A phenylalanine, the last of three in a row on one loop, is the landmark of this site on a DUF2855 domain-containing protein from Alteromonas. The starting design, a 72-residue minibinder with three helices, was modelled against that loop and the helices nearby.

Target sequence: MKQFQVNKKELSKYRVVQSEDLPLTQAGVAFEVERFAFTANNLTYFMMGDKLGYWQFFPPINSHSTKNNNEENWGVIPVWGIGKVTASSVEGVDIGSRYFGYFPPATHLHMDSVTFAQNNLIDTSAHRRPLPQGYNLYRPLECSGDQTQSHRENLQMLLWPLYITSYCLWDVIDQCNMPKPKQVIVLSASSKTSLGLAYALRKDDYHVVGVTSGKSQKFVEGLDVYHQVVCYNNLDDIASKASIVVDMSGNNKIKLRLKNRLGDDLMRYVQVGLTHWQDVSTVDGVENTKDASGVSDEFFFAPAHIQTRMAELGASVFHAKSGAFVKEAMLWTASWLSVKNQRSIDSLASDFESICNGLVPASEGLVYSPE

Starting binder: SEEKKEMKRQIKLAKKQLEKAAEYLDPEKAKKFLEVADKFLKVMEEMVEKGEDPDMIAQVANPMVILFMQPN

Computed backbone of the complex, before any changes:
Amino acid sequence: MKQFQVNKKELSKYRVVQSEDLPLTQAGVAFEVERFAFTANNLTYFMMGDKLGYWQFFPPINSHSTKNNNEENWGVIPVWGIGKVTASSVEGVDIGSRYFGYFPPATHLHMDSVTFAQNNLIDTSAHRRPLPQGYNLYRPLECSGDQTQSHRENLQMLLWPLYITSYCLWDVIDQCNMPKPKQVIVLSASSKTSLGLAYALRKDDYHVVGVTSGKSQKFVEGLDVYHQVVCYNNLDDIASKASIVVDMSGNNKIKLRLKNRLGDDLMRYVQVGLTHWQDVSTVDGVENTKDASGVSDEFFFAPAHIQTRMAELGASVFHAKSGAFVKEAMLWTASWLSVKNQRSIDSLASDFESICNGLVPASEGLVYSPE
Amino acid sequence: SEEKKEMKRQIKLAKKQLEKAAEYLDPEKAKKFLEVADKFLKVMEEMVEKGEDPDMIAQVANPMVILFMQPN
């Protein structure tokens, strides 16, 4: 068994620990970890490890040569992955069956206690009981199929939460009773969320303008998902016409420039997530008092939108609509995202500094096959 | 700092939206939903006080999206 671990206090300190495989007990389910993704998003679990209990999902293993190490200083960052059942004492959980869910960045996982119902597997091990139950759910996958199925599975591990946010942003725009804009301007245009939003808007015959850094311009243009791509230094190239802005950048300087440029042409300014006011001499608690356009910021927070829309539409309808979008967006993404696979646990240790420093190209996704 | 003030303001806005969303739930589910949401928002506030990278703070929304899309 190999497991990737980080120092809980210093992300720059990480290691791969090797140990003998644990024998199956009379209870529970054992997995070989078939594959997992690791992205910059997983680093948020490091930041939340103590406060939200993310260190408790997968206790760190010990090696033969590390018996004097302080194991309390080491933790396992959870990943989204696929496991194959190698042993089971649980009725309905068959050897060879495959599940998508939370895994350690490791070769193996053993669950001491499992509830199985309606083809869903729930890890009920004592150390996971205090944790939010949504993370303890494992969903069945079809048996390993062709390359197309493997690629869809890889994209699901890399992208699915980001494309849910893209769907929600489209949903906010589409629900407006206002006249259709002449253009939708999307900031941080190379981000996966922005790309997914542009894909959704393009299918609904919106004119979509992407704004990105000079480094990303050629990549974003090559995807042909925006009608126009503009660098942040060239905002004057954006036509002055009826516009909605979707701001994922969090840059108050850019926000002010766009609001002043568009003026009365600005219909809505959708502020995504958390952002800062920068580059103004005074921070103003009223979002429209320094705004030449007269348009208040519309604050968007995806978790709240999801809950509200599930209540309005019913959870089944919301999941069906969002799931259909995510499936289509993943098929489109398959045409341009290079999945780097065939990577071991030791490869993760080699890649980790680059992942932490944001050096993985936007055109690439890293998938690991621990062996 | 002015950046810290703005981020704290946006965390308050997120809290208000989550509270509005909870009004669609029965009281027991609403309490559980808001307890989970409050833990995430407190982590965001602590990251702001520590001066963490704003992009990392914003990414805390992704774990919440994942959790709220799961059954239960």

All structures and binding outcomes here were computed, and none was measured. Each variant was built on the current lead, the best design up to that point, and compared with it.

## Position 59, third helix

Following p.Gln59Glu, the binder was predicted to bind much less tightly, so the starting design remained the lead. Gln59 had only grazed the target's Ala40, Asn41 and Thr44, and glutamate was similarly distant from Asn41, Thr44 and His276. Such faint contacts do not explain the loss, though a charge in partly enclosed surroundings may be costly.

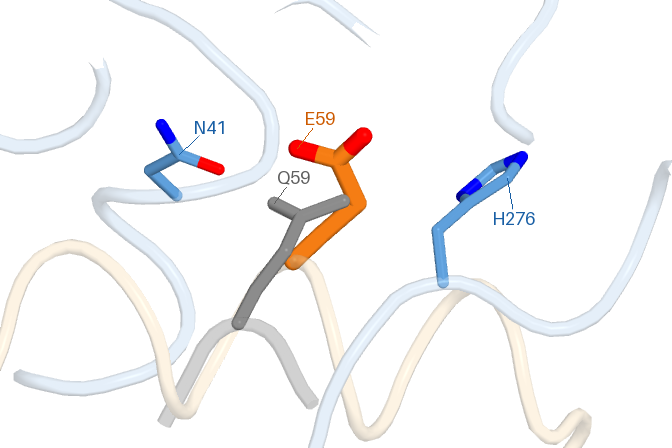
The p.Gln59Glu site near target Asn41 and His276, with the old binder laid onto the new pose, the old side chain gray, the new one orange and target residues blue. These views use one predicted model apiece and draw its polar contacts as dashes; a bond that most other predictions lack is treated as absent in the text.

## Position 64, third helix

With p.Met64Phe introduced, predicted binding weakened, and methionine was kept. Both side chains rested on the target's Phe301 and Pro303, but the binder's Met7 lost contact with target Leu274. A rigid ring may fit this spot less comfortably than a flexible chain.

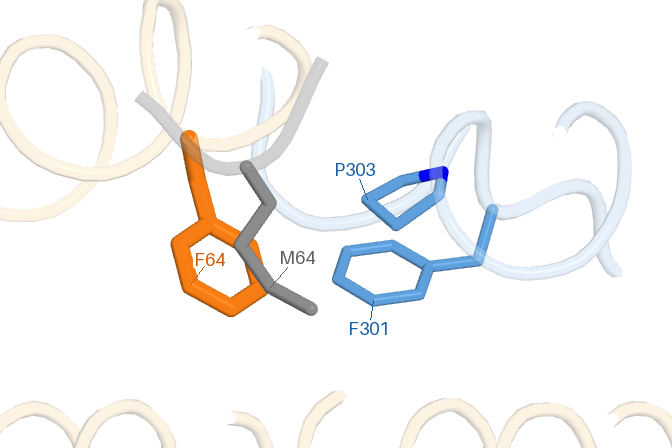
The p.Met64Phe substitution beside target Phe301 and Pro303.

## Positions 17 and 21, first helix

The p.Gln17Tyr/p.Ala21Tyr variant engaged the target far less strongly in the prediction and was dropped. Gln17 had hydrogen-bonded to the backbone of target Phe299, while Ala21 sat against target Ala304 and Gln307. The variant could not be placed reliably on the target. Crowding by the large rings is plausible, but neither substitution can be blamed individually.

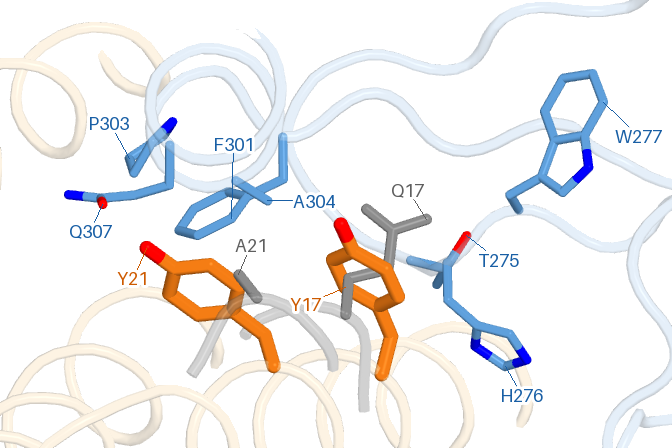
The p.Gln17Tyr/p.Ala21Tyr substitutions, with target residues including Phe301, Pro303, Ala304 and Gln307.

## Position 69, third helix

After p.Met69Gln, the binder was expected to hold about as tightly as the lead, which stayed unchanged. Methionine had nestled against the target's Ile164, Ile306, Phe318 and His319. Glutamine lay against Trp160 and Ile164, with a backbone hydrogen bond to His319. The new contacts may have offset the lost hydrophobic ones.

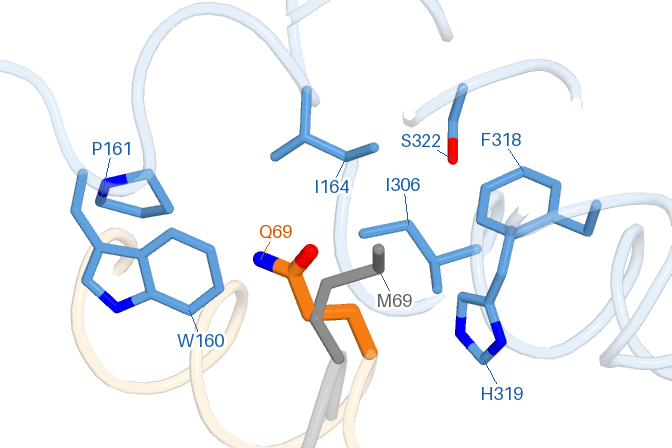
The p.Met69Gln substitution among target Trp160, Ile164, Ile306, Phe318 and His319.

## Position 62, third helix

When p.Asn62Lys was introduced, predicted binding improved, and this variant became the current lead. Lysine hydrogen-bonded to target Asn41, just as asparagine had. Elsewhere, the binder's Asp55 gained contact with target His276, and its Met47 moved from target Met47 to Met48. The longer side chain may have let the binder settle differently, though the unchanged hydrogen bond leaves the cause unclear.

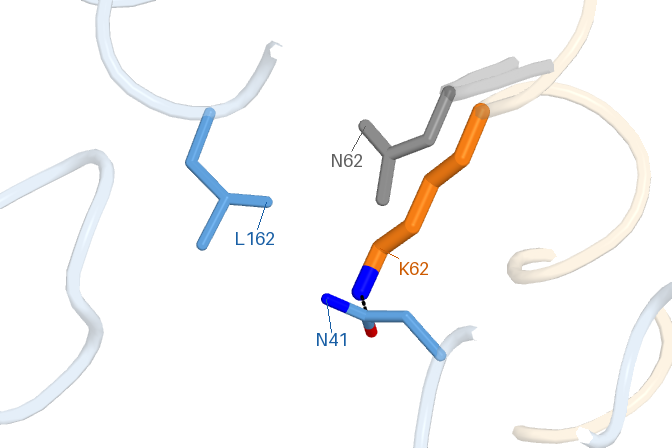
The p.Asn62Lys substitution with target Asn41 and Leu162.

## Positions 10 and 64, first and third helices

The p.Gln10Phe/p.Met64Tyr variant was modelled as binding less strongly than the lead and was set aside. Phe10 spread across the target's Gln271, Gly273, Leu274, Trp277 and Phe299, but gave up glutamine's hydrogen bond to the Leu274 backbone. Tyr64 left target Phe301 and Pro303 for Leu52. New salt bridges from the first helix did not rescue the design. The result fits a dislike of rings at position 64, although the two effects cannot be separated.

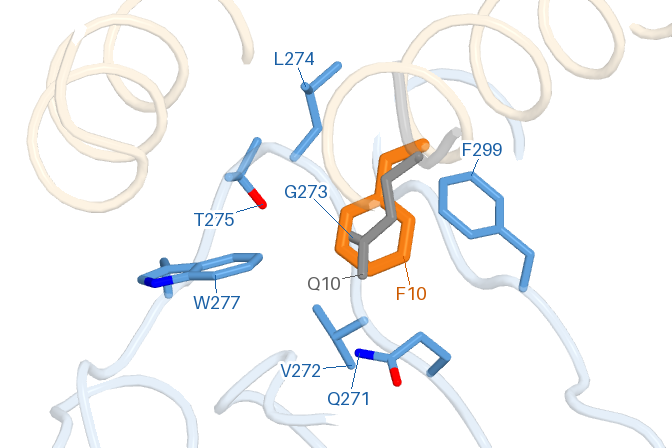
The p.Gln10Phe substitution with target Gln271, Gly273, Leu274, Trp277 and Phe299.

## Position 17, first helix

Following p.Gln17Glu, predicted binding was about as tight as before, and the lead kept its glutamine. Glutamate lost the hydrogen bond to the backbone of target Phe299, but lay against both Phe299 and Phe301. That bond therefore seemed dispensable, at least with a replacement of similar size.

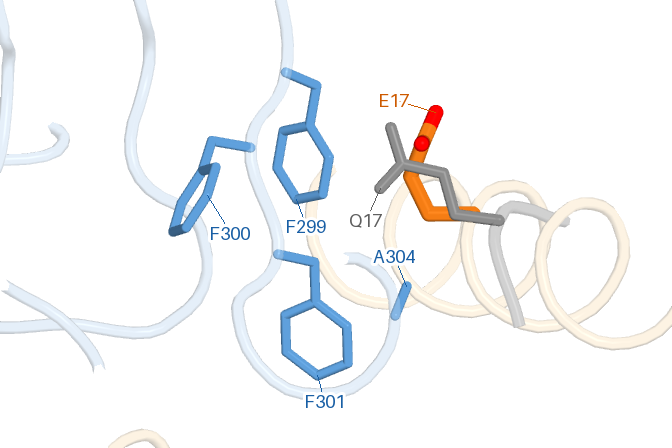
The p.Gln17Glu substitution beside target Phe299, Phe300, Phe301 and Ala304.

## Position 64, third helix

With p.Met64Asn in place, computed binding weakened sharply, and the substitution was discarded. Where methionine had covered the target's Phe301 and Pro303, the short, polar asparagine only brushed Pro303. The binder's Met44 also lost target Leu274. Taken with the aromatic variants, this suggests that position 64 needs reach, hydrophobicity and flexibility together.

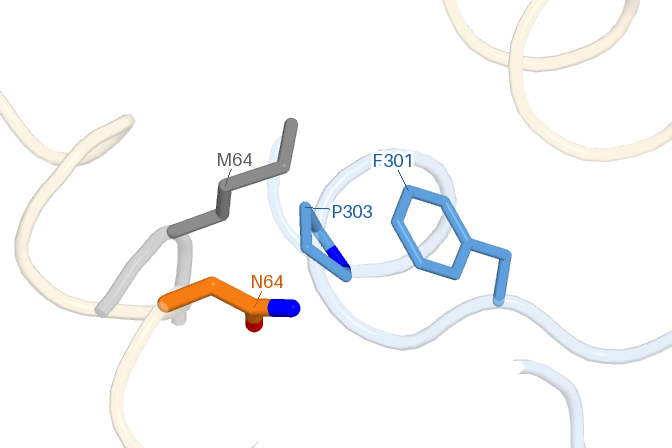
The p.Met64Asn substitution near target Phe301 and Pro303.

## Position 61, third helix

The p.Ala61Ile variant engaged the target more strongly in the model and took over as the current lead. Alanine had touched only target Phe301, whereas isoleucine reached Leu274 and Pro303 as well. The larger branched side chain probably filled spare hydrophobic space. The gain came even though the binder's Lys62 lost its hydrogen bond to target Asn41.

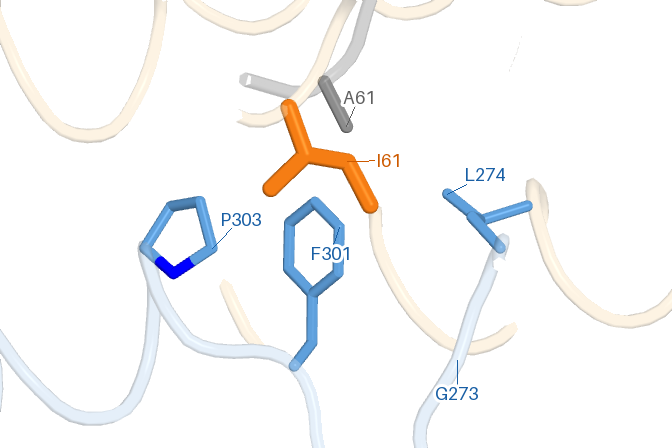
The p.Ala61Ile substitution among target Gly273, Leu274, Phe301 and Pro303.

## Position 24, first helix

After p.Tyr24Lys, the binder was predicted to bind about as tightly as the lead, so tyrosine stayed. Lysine preserved the contact with target Ala311 and added a salt bridge to Glu312. Charge pairs at the rim of an interface compete with water, which may be why this one brought no clear benefit.

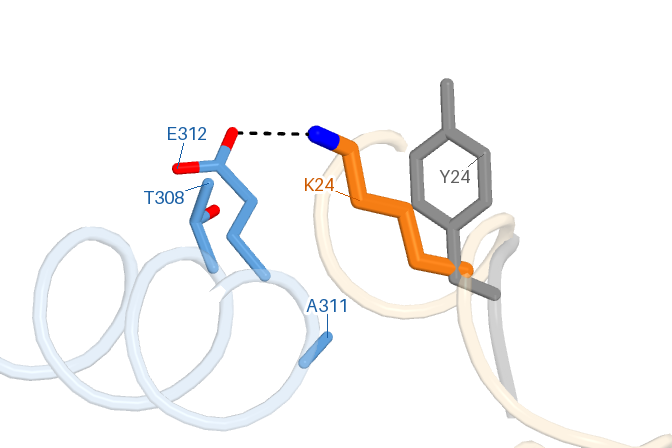
The p.Tyr24Lys substitution with target Thr308, Ala311 and Glu312.

## Position 14, first helix

Introducing p.Ala14Thr greatly weakened predicted binding, and the lead was unchanged. Alanine had fitted against the target's Phe299 and Phe301, but threonine kept only Phe301. On neighboring turns of the binder helix, Ile11 lost target Leu274 and Leu18 lost target Pro303. Even this modest extra bulk, on a residue less suited to helices, may have disturbed a close fit.

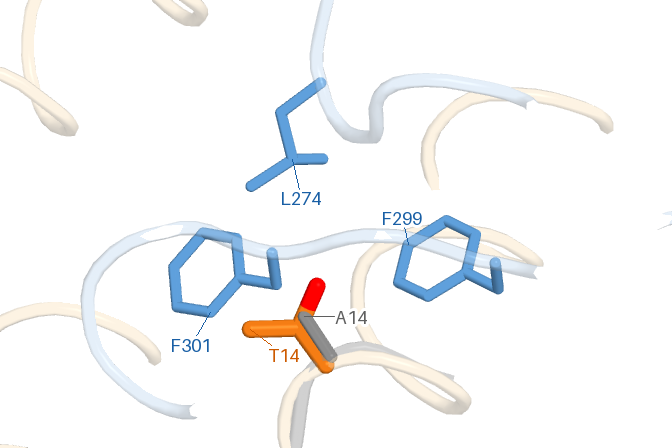
The p.Ala14Thr substitution against target Leu274, Phe299 and Phe301.

## Positions 40 and 55, second and third helices

The p.Phe40Ile/p.Asp55Gln variant bound less strongly than the lead in the prediction and was not retained. Phe40 had spanned the target's Met48 and Leu52, while the smaller isoleucine reached only Leu52. Asp55 had hydrogen-bonded to target His276, while glutamine merely skimmed Trp277. Either loss could have contributed.

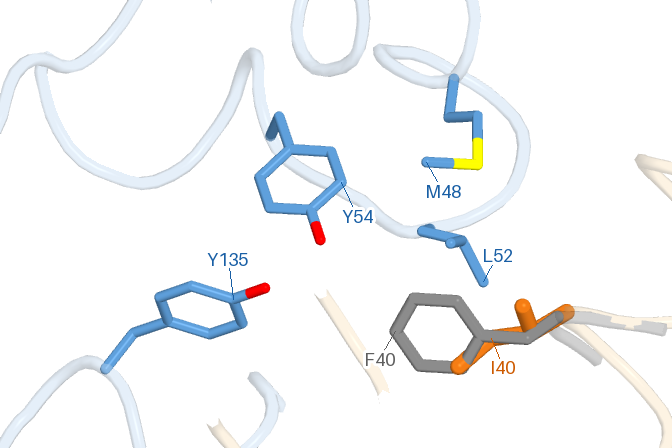
The p.Phe40Ile substitution with target Met48, Leu52, Tyr54 and Tyr135.

## Positions 37 and 63, second and third helices

Following p.Ala37Ser/p.Pro63Asp, the binder was expected to bind more tightly, and it became the current lead. Ala37 had made no consistent target contact, and serine came only faintly within reach of Phe301 and Pro303. Asp63 kept proline's contact with target Tyr45, but lost Met48 and a backbone hydrogen bond to Tyr135.

These local changes do not account for the gain. The start of the binder's first helix did find new contacts with target Thr275 and Trp277, suggesting a wider adjustment. Removing a proline may have relaxed the third helix, but neither substitution was tested alone.

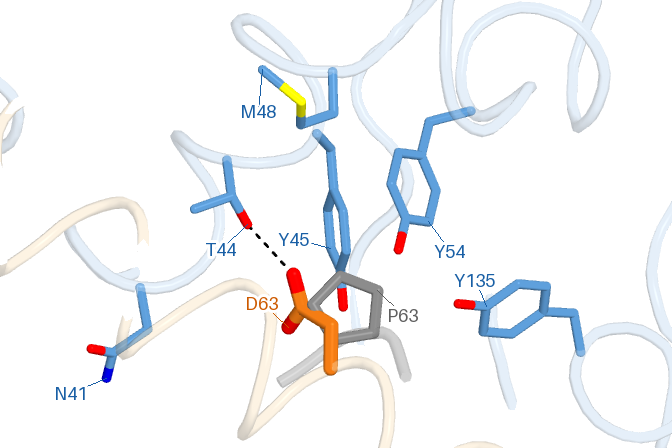
The p.Pro63Asp substitution with target residues including Tyr45, Met48 and Tyr135.

## Position 54, third helix

When p.Pro54Ser was introduced, modelled binding weakened, and proline was kept. Serine held on to the target's Gly250 and His276 and added a hydrogen bond to the Ser249 backbone. However, the binder's Gln10 lost its bond to the backbone of target Asp297, and its Met44 lost target Phe299. Proline's rigidity at the start of the helix may have mattered more than the added bond.

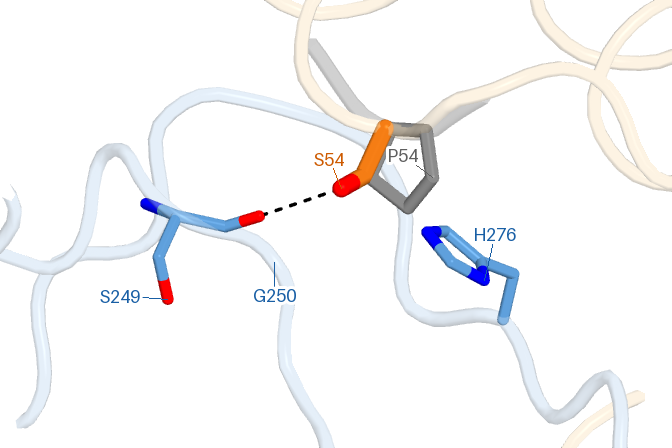
The p.Pro54Ser substitution beside target Ser249, Gly250 and His276.

## Position 68, third helix

The p.Phe68Asn variant was predicted to engage the target less strongly and was left behind. Asparagine still touched the target's Pro303 and Ile306, but a small polar amide probably covers these nonpolar residues less well than a phenyl ring. The binder's Glu6 also came close to target Asp297, a potentially repulsive pairing.

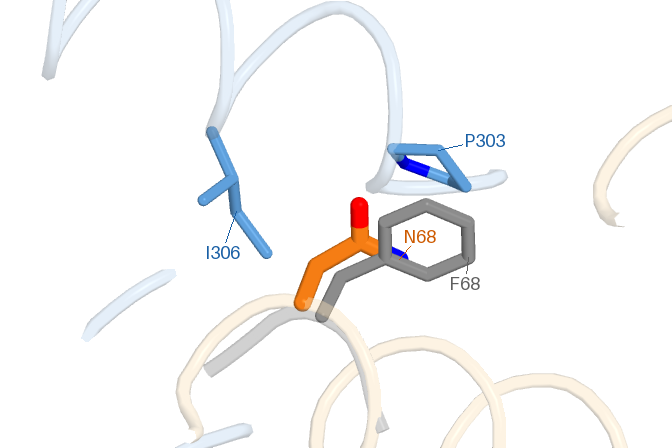
The p.Phe68Asn substitution against target Pro303 and Ile306.

## Position 3, first helix

After p.Glu3Lys, computed binding was less tight, and the lead stood. Glutamate had lain along the target's Thr275, His276 and Trp277, whereas lysine met His276 and Gln278. The binder's Lys4 lost target Trp277, and its Glu6 and Gln10 lost interactions with target Thr275. Reversing the charge seems to have loosened this end of the helix from the loop.

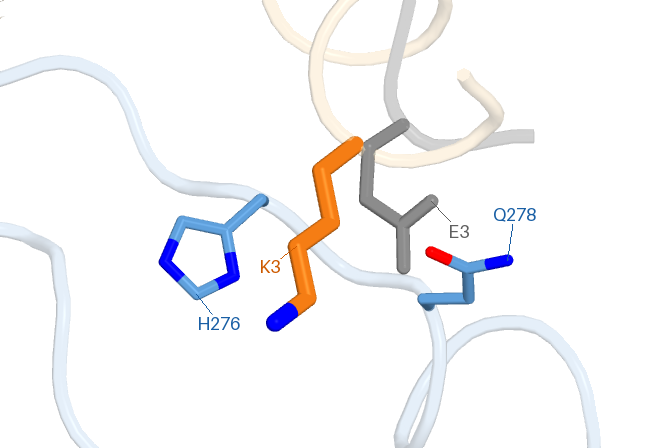
The p.Glu3Lys site near target His276 and Gln278, with the old binder laid onto the new pose.

## The resulting design

The best design overall carried p.Ala37Ser/p.Ala61Ile/p.Asn62Lys/p.Pro63Asp. It was predicted to bind far better than the starting design, and its interface was modelled with confidence.

Final binder: SEEKKEMKRQIKLAKKQLEKAAEYLDPEKAKKFLEVSDKFLKVMEEMVEKGEDPDMIAQVIKDMVILFMQPN

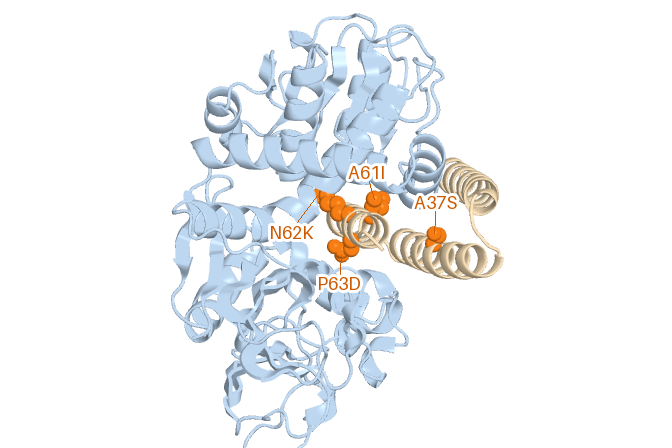
The whole final complex, with the target pale blue, the binder pale orange and side chains that differ from the start as orange spheres.

## What this target wants

The predictions favor close hydrophobic packing around the target's Leu274, Phe299, Phe301 and Pro303. On the binder, that means a small alanine at 14, a flexible methionine at 64, a large nonpolar side chain at 68 and isoleucine at 61, which in the final model lay against target Val272 and Phe300. Binder Val65, Ile66 and Leu67 extended the interface toward target Ile164, Trp160 and Tyr135, respectively, although they were never varied.

Around that core, the models favor lysine at binder position 62, finally resting against target Thr165 and Thr193, along with glutamate at 3, proline at 54 and uncharged glutamine at 59. Ser37 and Asp63 are supported only as a pair. Positions 17, 24 and 69 each tolerated a polar or charged replacement.

The predictions argue against extra bulk at 14, tyrosines at both 17 and 21, rings at 64, asparagine at 64 or 68, and changing Phe40 and Asp55 together to isoleucine and glutamine. An added hydrogen bond or salt bridge did not by itself ensure better predicted binding, so the fit against the target's phenylalanine loop deserves attention first.